Stepwise mutation of a minibinder against a VOC domain-containing protein

The target was a VOC domain-containing protein from Deinococcaceae, possibly a single domain of it.

Target sequence: MIVGLDHVQVCAPAGCEEAARTFFGTFLELPELRKPAPLRPHGGAWFGLPDGRQVHVGVEQAFAPARKAHPCLRCDDLEALTRRAEQFGVACEPDDRLEQRRVYLADPWGNRWEVVEGGHGSEVLLNDE

Starting binder sequence: KLTKEEIKKLLKSFADEYYALAEELEENGKEKLAESTRQQAERVEKLYSKDSKSPSSDDVVKDTKIQAKSYTRFMRGLLKQ

Co-folded model of the target and the binder:
């Protein structure tokens, strides 16, 4: 049966690789991974997360960003991330309505990214009832 | 609703914006990003070329505008560092 999340993929147009390296590699400080050789001709780029999961940027010929659907990443210092987003000119919208703090980022192609501080999510807390 | 000529004119304006951004990136030493940005301009040009196999529409214009704005915001933010 299903045992966990392996990776997330967002899409971008052909020729996205250098912008992806700048956003995910430089701004988010994620290491770029080597794609398996059979997949390299498809373009795009892969990035590692500290927990072994991955972010994949895939090439889509007729790309348009989703209006609502988005991945969520975990961050250990949301205030430092927010300051870094300001330095890089990355759109960053905070949302502090919930106990777990979060922001929403836009990547260079308009994909929405949620980033939460510190936790897995509220479903773990519901199990403590 | 946009005419075919209005769609082509708008898409060309977005391609021109990508080309102008690529020049700015190159002038600031971001040569790999400038080349990637020219690739975006060329991709948009294909959307209104006479050899296009897919007709462009109002939705293509809207989507292209969103992408160009997000991309340009990121690149210009990078250049201000």
């Amino acid at each position: 049966m299903i045992v966990g999340l392996d990776h997330v993929q967002v899409c971008a147009p052909a020729g996205c690789e250098e912008a992806a390296r700048t956003f995910f590699g430089t701004f988010l400080e994620l290491p770029e991974l080597r794609k398996p050789a059979p997949l390299r001709p498809h373009g795009g780029a892969w990035f590692g997360l500290p927990d072994g999961r991955q972010v994949h940027v895939g090439v889509e010929q007729a790309f348009a960003p989703a209006r609502k659907a988005h991945p969520c990443l975990r961050c250990d210092d949301l205030e430092a991330l927010t300051r870094r987003a300001e330095q890089f000119g990355v759109a960053c919208e905070p949302d502090d309505r919930l106990e777990q703090r979060r922001v929403y980022l836009a990547d260079p192609w308009g994909n929405r990214w949620e980033v939460v501080e510190g936790g897995h999510g509220s479903e773990v807390l519901l199990n403590d009832e | 609703k946009l005419t075919k000529e209005e769609i082509k004119k708008l898409l060309k304006s977005f391609a021109d914006e990508y080309y102008a951004l690529a020049e700015e990136l190159e002038e600031n030493g971001k040569e790999k990003l400038a080349e990637s940005t020219r690739q975006q301009a060329e991709r948009v040009e294909k959307l209104y070329s006479k050899d296009s196999k897919s007709p462009s529409s109002d939705d293509v214009v809207k989507d292209t505008k969103i992408q160009a704005k997000s991309y340009t915001r990121f690149m210009r933010g990078l250049l201000k560092q």

All structures and changes in binding were computed by a model that scored predicted interfaces; none was measured.

Step 1. Arg43Gln replaced an arginine in binder helix 2 that packed on the target's loop residue Pro13. The variant ranked better and became the best design so far. Gln43 only grazed target Pro13, Ala14 and Gln61. Binder Gln40 lost its hydrogen bond to the target's Ala14 backbone, but Ser36 gained one to Gly15, Gln39 packed on Gly15 and Leu33 reached Ala19. The shorter, neutral side chain probably let the helix settle against this loop.

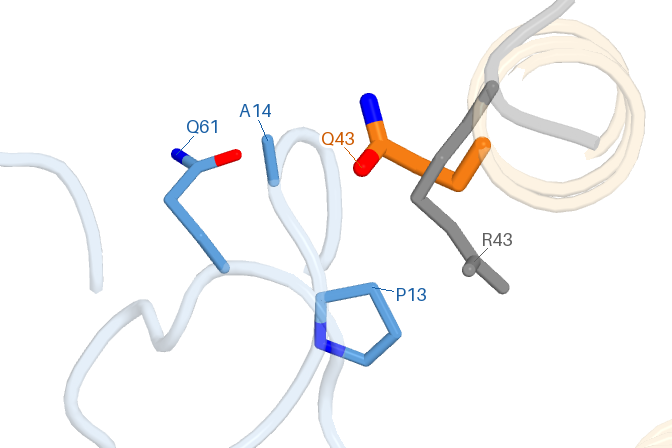
Arg43Gln beside target Pro13, Ala14 and Gln61, with the old side chain gray, the new one orange and target residues blue. Only one of the repeated predictions is pictured each time, with dashes for its possible hydrogen bonds; the text follows the consensus of the predictions, so the two can differ.

Step 2. Gln40Asn shortened a helix 2 residue that rested on target Pro13. The ranking was essentially unchanged, and the mutation was not kept. Asn40 had no steady contact and binder Gln39 left target Gly15, but Gln43 formed a hydrogen bond to the target's Ala14 backbone, which may have offset the losses.

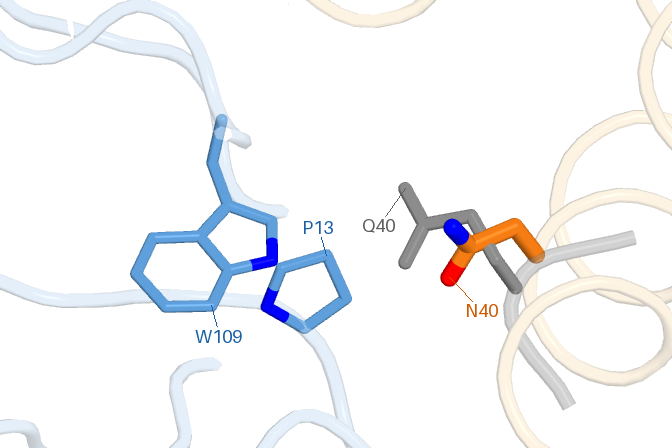
Gln40Asn with target Pro13 and Trp109.

Step 3. Leu33Glu+Tyr71Leu+Met75Asn altered both contacting helices. Leu33 had packed on target Glu18 and Ala19, Met75 on Ala19, and Tyr71 on Pro108, with which it also shared a backbone hydrogen bond. The variant was far inferior by the score and could not be placed reliably on the target. Charge repulsion from target Glu18 and lost nonpolar packing were plausible causes, though no single mutation could be blamed.

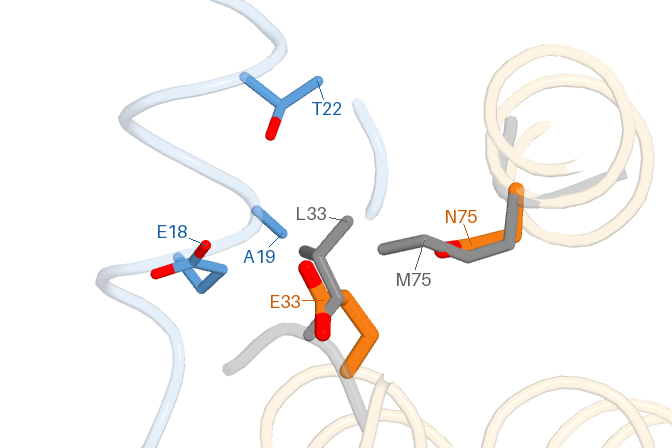
Leu33Glu and Met75Asn with target Glu18, Ala19 and Thr22.

Step 4. Leu33Phe enlarged the helix 2 leucine lying against target Glu18 and Ala19. It ranked far worse. Phe33 kept both contacts and binder Asp59 gained a salt bridge to target Arg67, but Gln39 separated from target Gly15 and Leu78 from Phe88. The rigid ring may have shifted the binder off its seat.

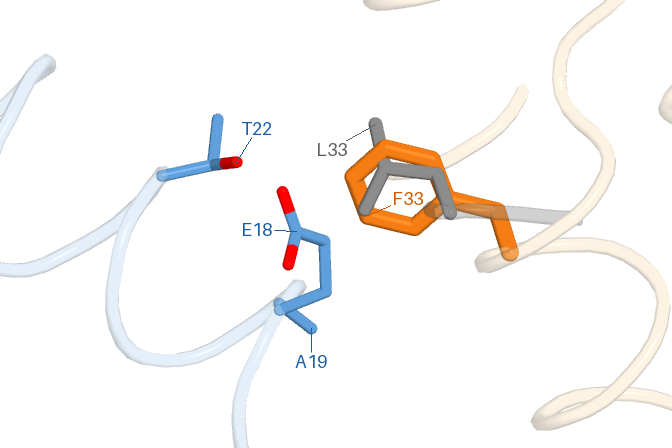
Leu33Phe with target Glu18, Ala19 and Thr22.

Step 5. Ser36Lys+Gly77Leu+Gln81Leu changed helix 2, helix 3 and the binder's tail. Ser36 and Gln81 had hydrogen-bonded to the target backbone at Gly15 and Gln87, respectively, while Gly77 skimmed Gln87, Phe88 and Gly89. The combination ranked far worse, leaving the binding mode uncertain. Added bulk at close approaches or loss of the hydrogen bonds could have been responsible.

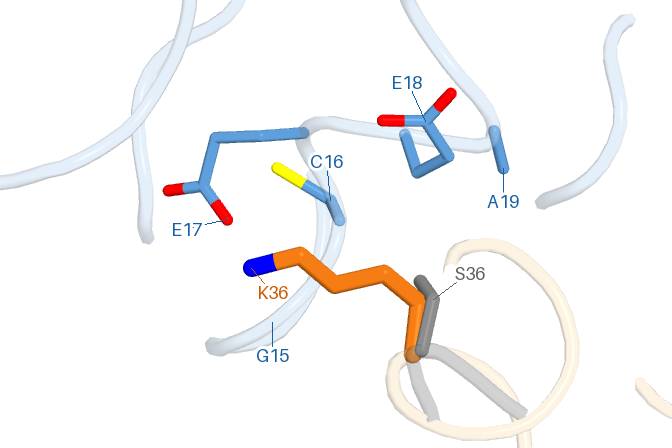
Ser36Lys, overlaid on the earlier design's pose, with target residues Gly15 through Ala19.

Step 6. Gln40Lys put a positive charge at the helix 2 position touching target Pro13. By the score it was far inferior, and no dependable complex was predicted. Since asparagine had been tolerated, losing the proline contact seemed an insufficient explanation; a long, charged side chain may have suited this largely nonpolar spot poorly.

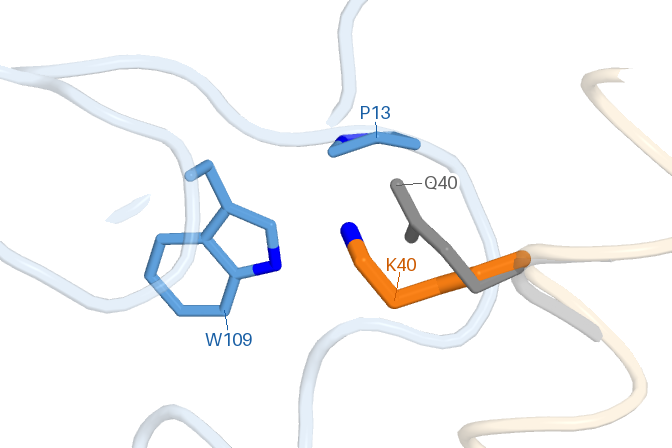
Gln40Lys, overlaid on the earlier design's pose, with target Pro13 and Trp109.

Step 7. Ser70Asn lengthened a helix 3 residue that lightly brushed target Ala106, Asp107, Pro108 and Gly110. The variant was superior by the score and was carried forward. Asn70 packed on target Pro108, while Tyr71 reached Ala19 and Phe74 reached Phe27. Binder Asp63 loosened from target Ala64, and Gln67 lost its Pro65 contact and its hydrogen bond to Phe63. Closer packing around Pro108 apparently outweighed these losses.

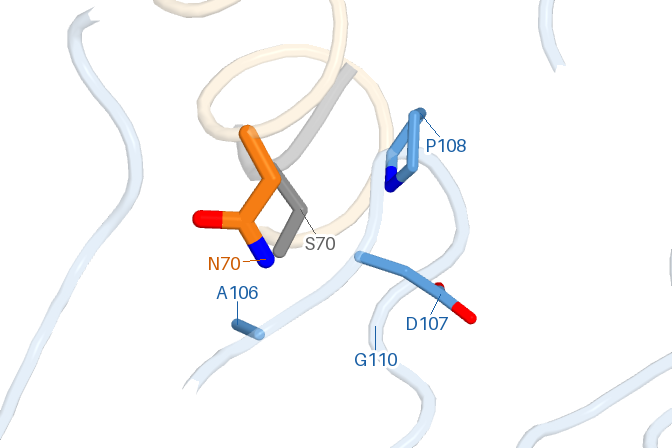
Ser70Asn with target Ala106, Asp107, Pro108 and Gly110.

Step 8. Tyr71Phe removed the hydroxyl from a helix 3 ring that lay on target Ala19 and Pro108. This design ranked worse and was set aside. Phe71 retained both contacts, added target Trp109 and made a backbone-to-backbone hydrogen bond with Pro108, so the contacts did not explain the decline.

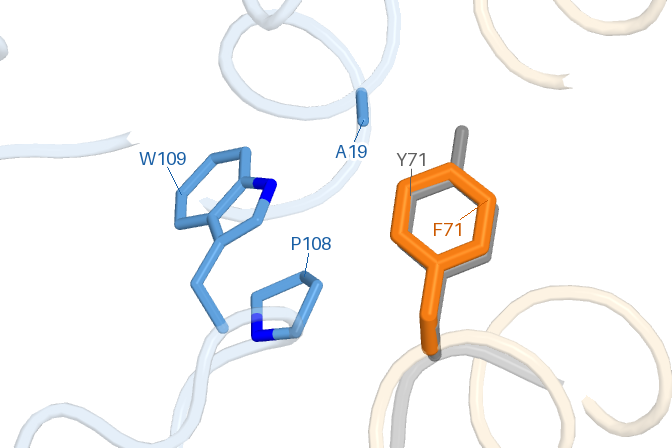
Tyr71Phe with target Ala19, Pro108 and Trp109.

Step 9. Asp16Ser removed a charge from helix 1, at a position with no lasting target contact. It ranked level with the best design so far and was not adopted. Ser16 likewise stayed clear of the target, which probably accounted for the result, although binder Asp59 gained a salt bridge to target Arg67 and Asp63 packed on Pro65.

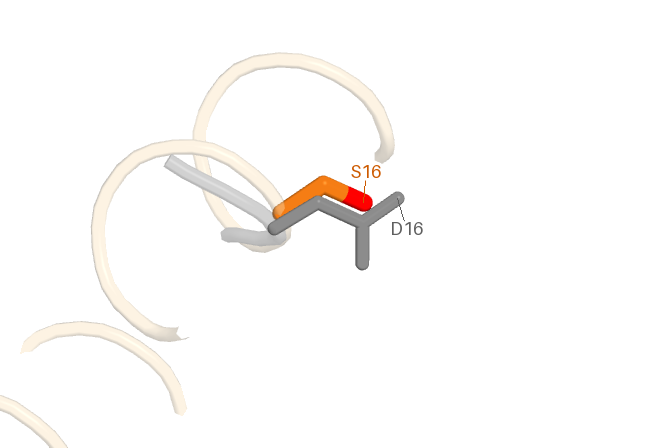
Asp16Ser, with no target residue near enough to be drawn.

Step 10. Gln43Thr+Gln67Asn+Leu78Ile changed one residue in helix 2 and two in helix 3. Gln43 had touched target Pro13, Gln67 had touched Phe63 and Trp109, and Leu78 had touched Thr22. The result was far inferior by the score. Thr43 kept Pro13, Asn67 traded Phe63 for a hydrogen bond to the Gly110 backbone, and Ile78 added Phe88. However, binder Tyr71 and Met75 both left target Ala19, and Gln81 lost its bond to Gln87, suggesting that the mutations together displaced helix 3.

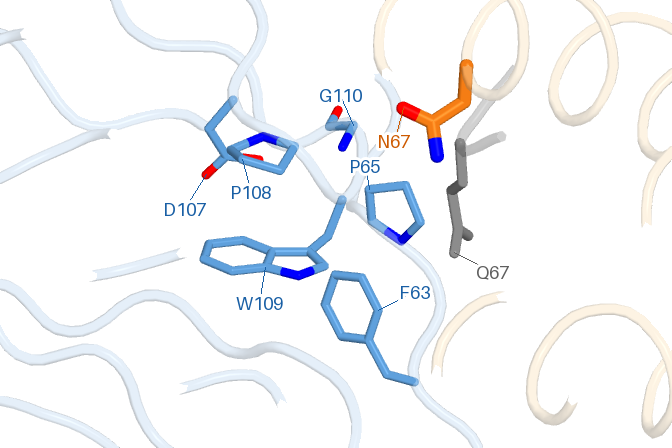
Gln67Asn with target Phe63, Pro65 and Asp107 through Gly110.

Step 11. Lys32Leu exchanged a helix 2 lysine that lay against target Glu18 for a nonpolar residue. The variant ranked far worse, with no trustworthy placement on the target. Although the original contact was packing rather than a salt bridge, the lysine's positive charge may have complemented the glutamate as leucine could not.

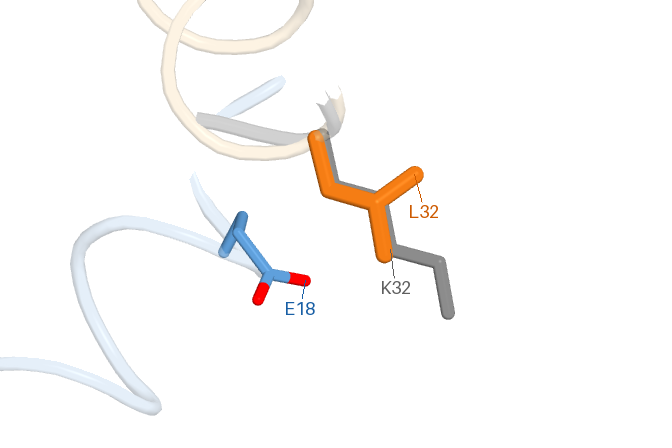
Lys32Leu, overlaid on the earlier design's pose, with target Glu18.

Step 12. Arg73Phe introduced an aromatic ring in helix 3, where arginine had made glancing contact with target Phe88, Gly89 and Ala91. The score marked it as far inferior, and its position on the target was unresolved. This edge of the site may have needed a flexible, polar side chain, though the faint original contacts offered little evidence.

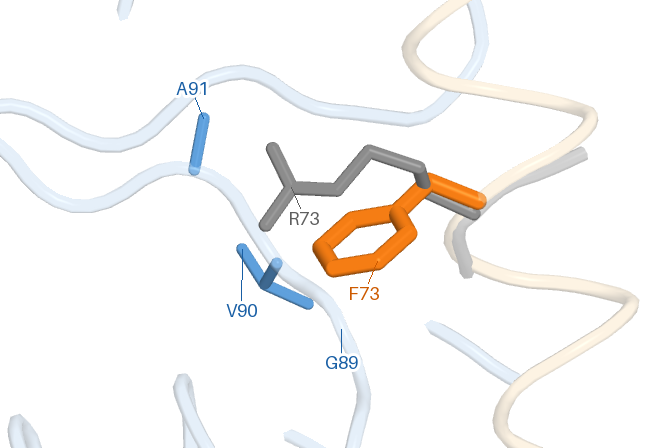
Arg73Phe with target Gly89, Val90 and Ala91.

Step 13. Gln39Gly deleted the helix 2 side chain that covered target Gly15. It ranked worse. Gly39 made no stable contact, and the lost packing, perhaps together with glycine's tendency to destabilize helices, was the likely cause.

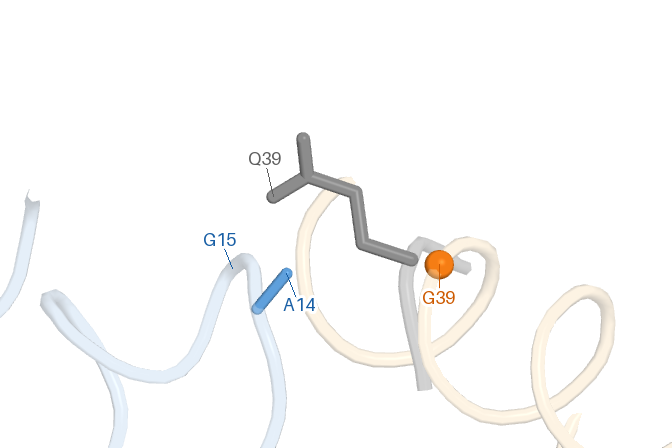
Gln39Gly with target Ala14 and Gly15.

Step 14. Gln40Leu+Tyr71His+Phe74Leu altered one helix 2 residue and two aromatics in helix 3. Gln40 had brushed target Pro13, Ala14 and Trp109, Tyr71 had packed on Ala19 and Pro108, and Phe74 had sat among Thr22, Phe23, Phe27, Phe88, Val90 and Pro108. The variant ranked far worse. Leu40 and His71 made only marginal contact, and Leu74 kept just Thr22 and Phe23. Binder Ser36 and Gln81 lost their hydrogen bonds, and Gln39 left target Gly15. An underfilled hydrophobic pocket was a likely contributor, but no mutation was tested alone.

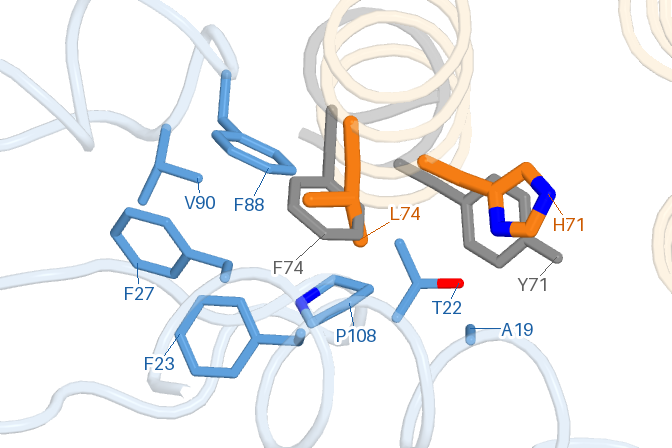
Phe74Leu and Tyr71His with target Ala19, Thr22, Phe23, Phe27, Phe88, Val90 and Pro108.

Step 15. Asp63Ser+Thr64Gln+Tyr71Phe fell entirely within helix 3. Asp63 had grazed target Ala64, Thr64 had no steady partner, and Tyr71 had packed on Ala19 and Pro108. The combination was superior by the score and became the best design so far. Ser63 packed on Ala64, Gln64 brushed Phe63, and Phe71 made the same contacts as in step 8. Binder Gln67 regained target Pro65 and its bond to Phe63, and Asn70 added Gly110, although Phe74 lost Phe27. Because Tyr71Phe alone had ranked worse, the gain seemed to require one or both of the other mutations, perhaps through a closer fit to the target's Phe63–Pro65 loop.

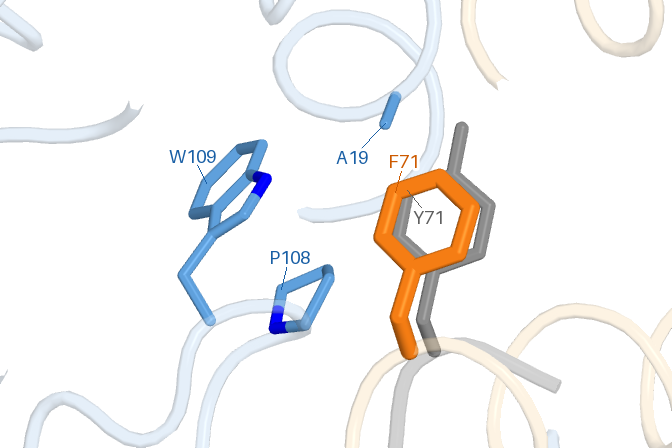
Tyr71Phe with target Ala19, Pro108 and Trp109.

Step 16. Gln39Thr+Gln40Met+Ser56Leu changed two helix 2 residues, which had touched target Gly15 and Pro13, respectively, and a loop serine with no steady contact. The score was comparable, and the mutations were not retained. Thr39 still covered Gly15, Met40 packed on Trp109 instead of Pro13, and Leu56 remained unengaged. Target Ala19 gained binder Leu33 but lost Met75, so the exchanges may have cancelled out.

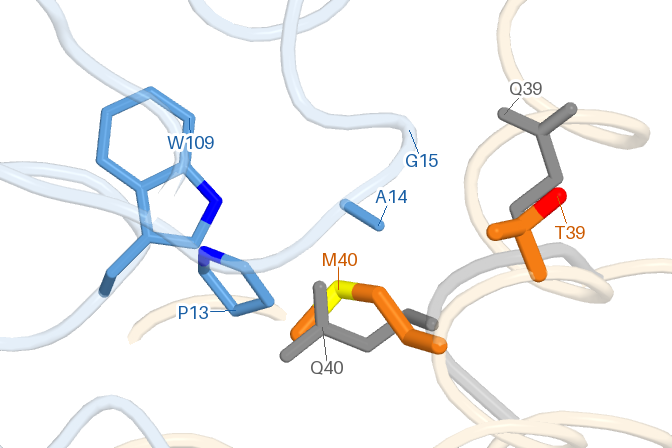
Gln39Thr and Gln40Met with target Pro13, Ala14, Gly15 and Trp109.

Step 17. Gln40Val placed a short, branched residue where glutamine had packed on target Pro13. The design was inferior by the score. Val40 only just reached target Ala14, and binder Gln67 lost Trp109. As the similarly short asparagine had been tolerated, branching close to the helix backbone may have mattered more than length.

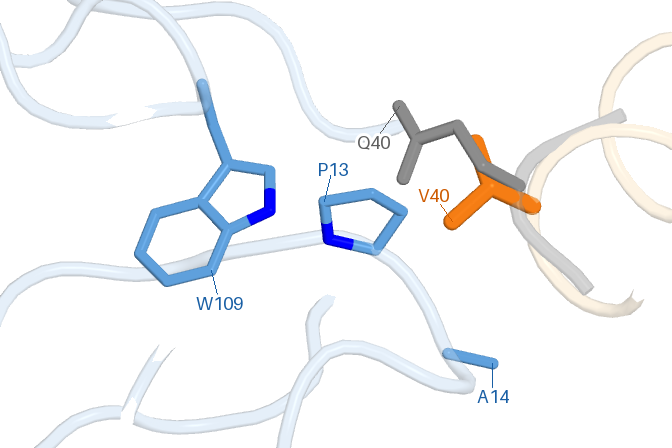
Gln40Val with target Pro13, Ala14 and Trp109.

Step 18. Gln67Tyr replaced a helix 3 glutamine that hydrogen-bonded to the target's Phe63 backbone and packed on Phe63, Pro65 and Trp109. It ranked worse. Tyr67 kept the bond but exchanged Pro65 for Pro13. Binder Ser36, Ile66 and Phe74 gained contacts with target Glu18, Pro65 and Phe27, respectively, while Gln39 lost Gly15 and Asn70 lost Gly110. The ring may have disturbed the fit, but the contacts gave no clear explanation.

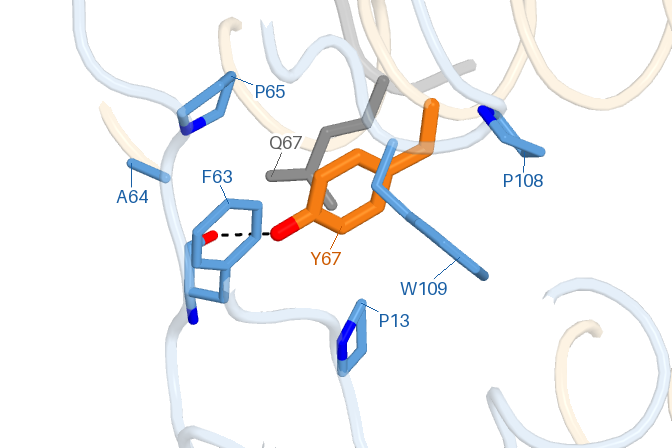
Gln67Tyr with target Pro13, Phe63, Ala64, Pro65, Pro108 and Trp109.

The best design overall came from step 15 and carried Arg43Gln+Asp63Ser+Thr64Gln+Ser70Asn+Tyr71Phe. It ranked far better than the starting design, and its interface was predicted with confidence.

Final binder sequence: KLTKEEIKKLLKSFADEYYALAEELEENGKEKLAESTRQQAEQVEKLYSKDSKSPSSDDVVKSQKIQAKNFTRFMRGLLKQ

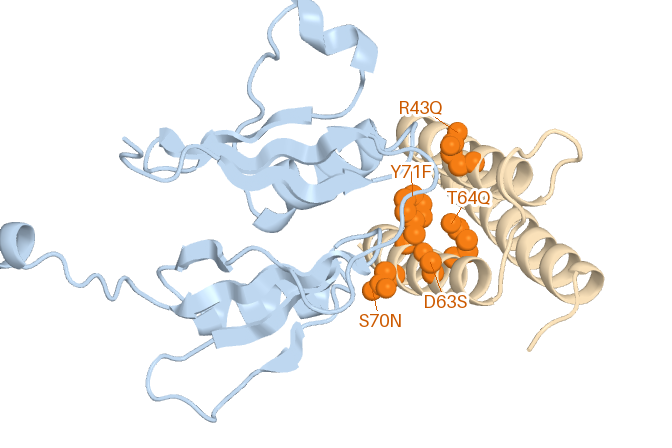
The final complex, with the target pale blue, the binder pale orange and side chains that differ from the start as orange spheres.

The predictions favored a nonpolar core on binder helix 3: Phe74 among target Thr22, Phe23, Phe88, Val90 and Pro108, flanked by Met75 on Ala19, Leu78 on Thr22 and Phe88, and an aromatic residue at 71 over Pro108. Phenylalanine at 71 was favored only alongside Ser63 and Gln64. Around this core, binder Asn70 packed on target Pro108 and Gly110, while polar Gln67, Arg73 and Gln81 hydrogen-bonded to the target backbone at Phe63, Gly89 and Gln87.

On helix 2, the predictions favored Lys32 and Leu33 against target Glu18, with small Ser36 and neutral glutamines at 39, 40 and 43 along the target's Pro13–Gly15 loop. They argued against aromatic rings at binder positions 33, 67 and 73, leucine at 32, glycine at 39, and lysine or valine at 40. Combinations that shrank the core aromatics or made the core more polar were also disfavored.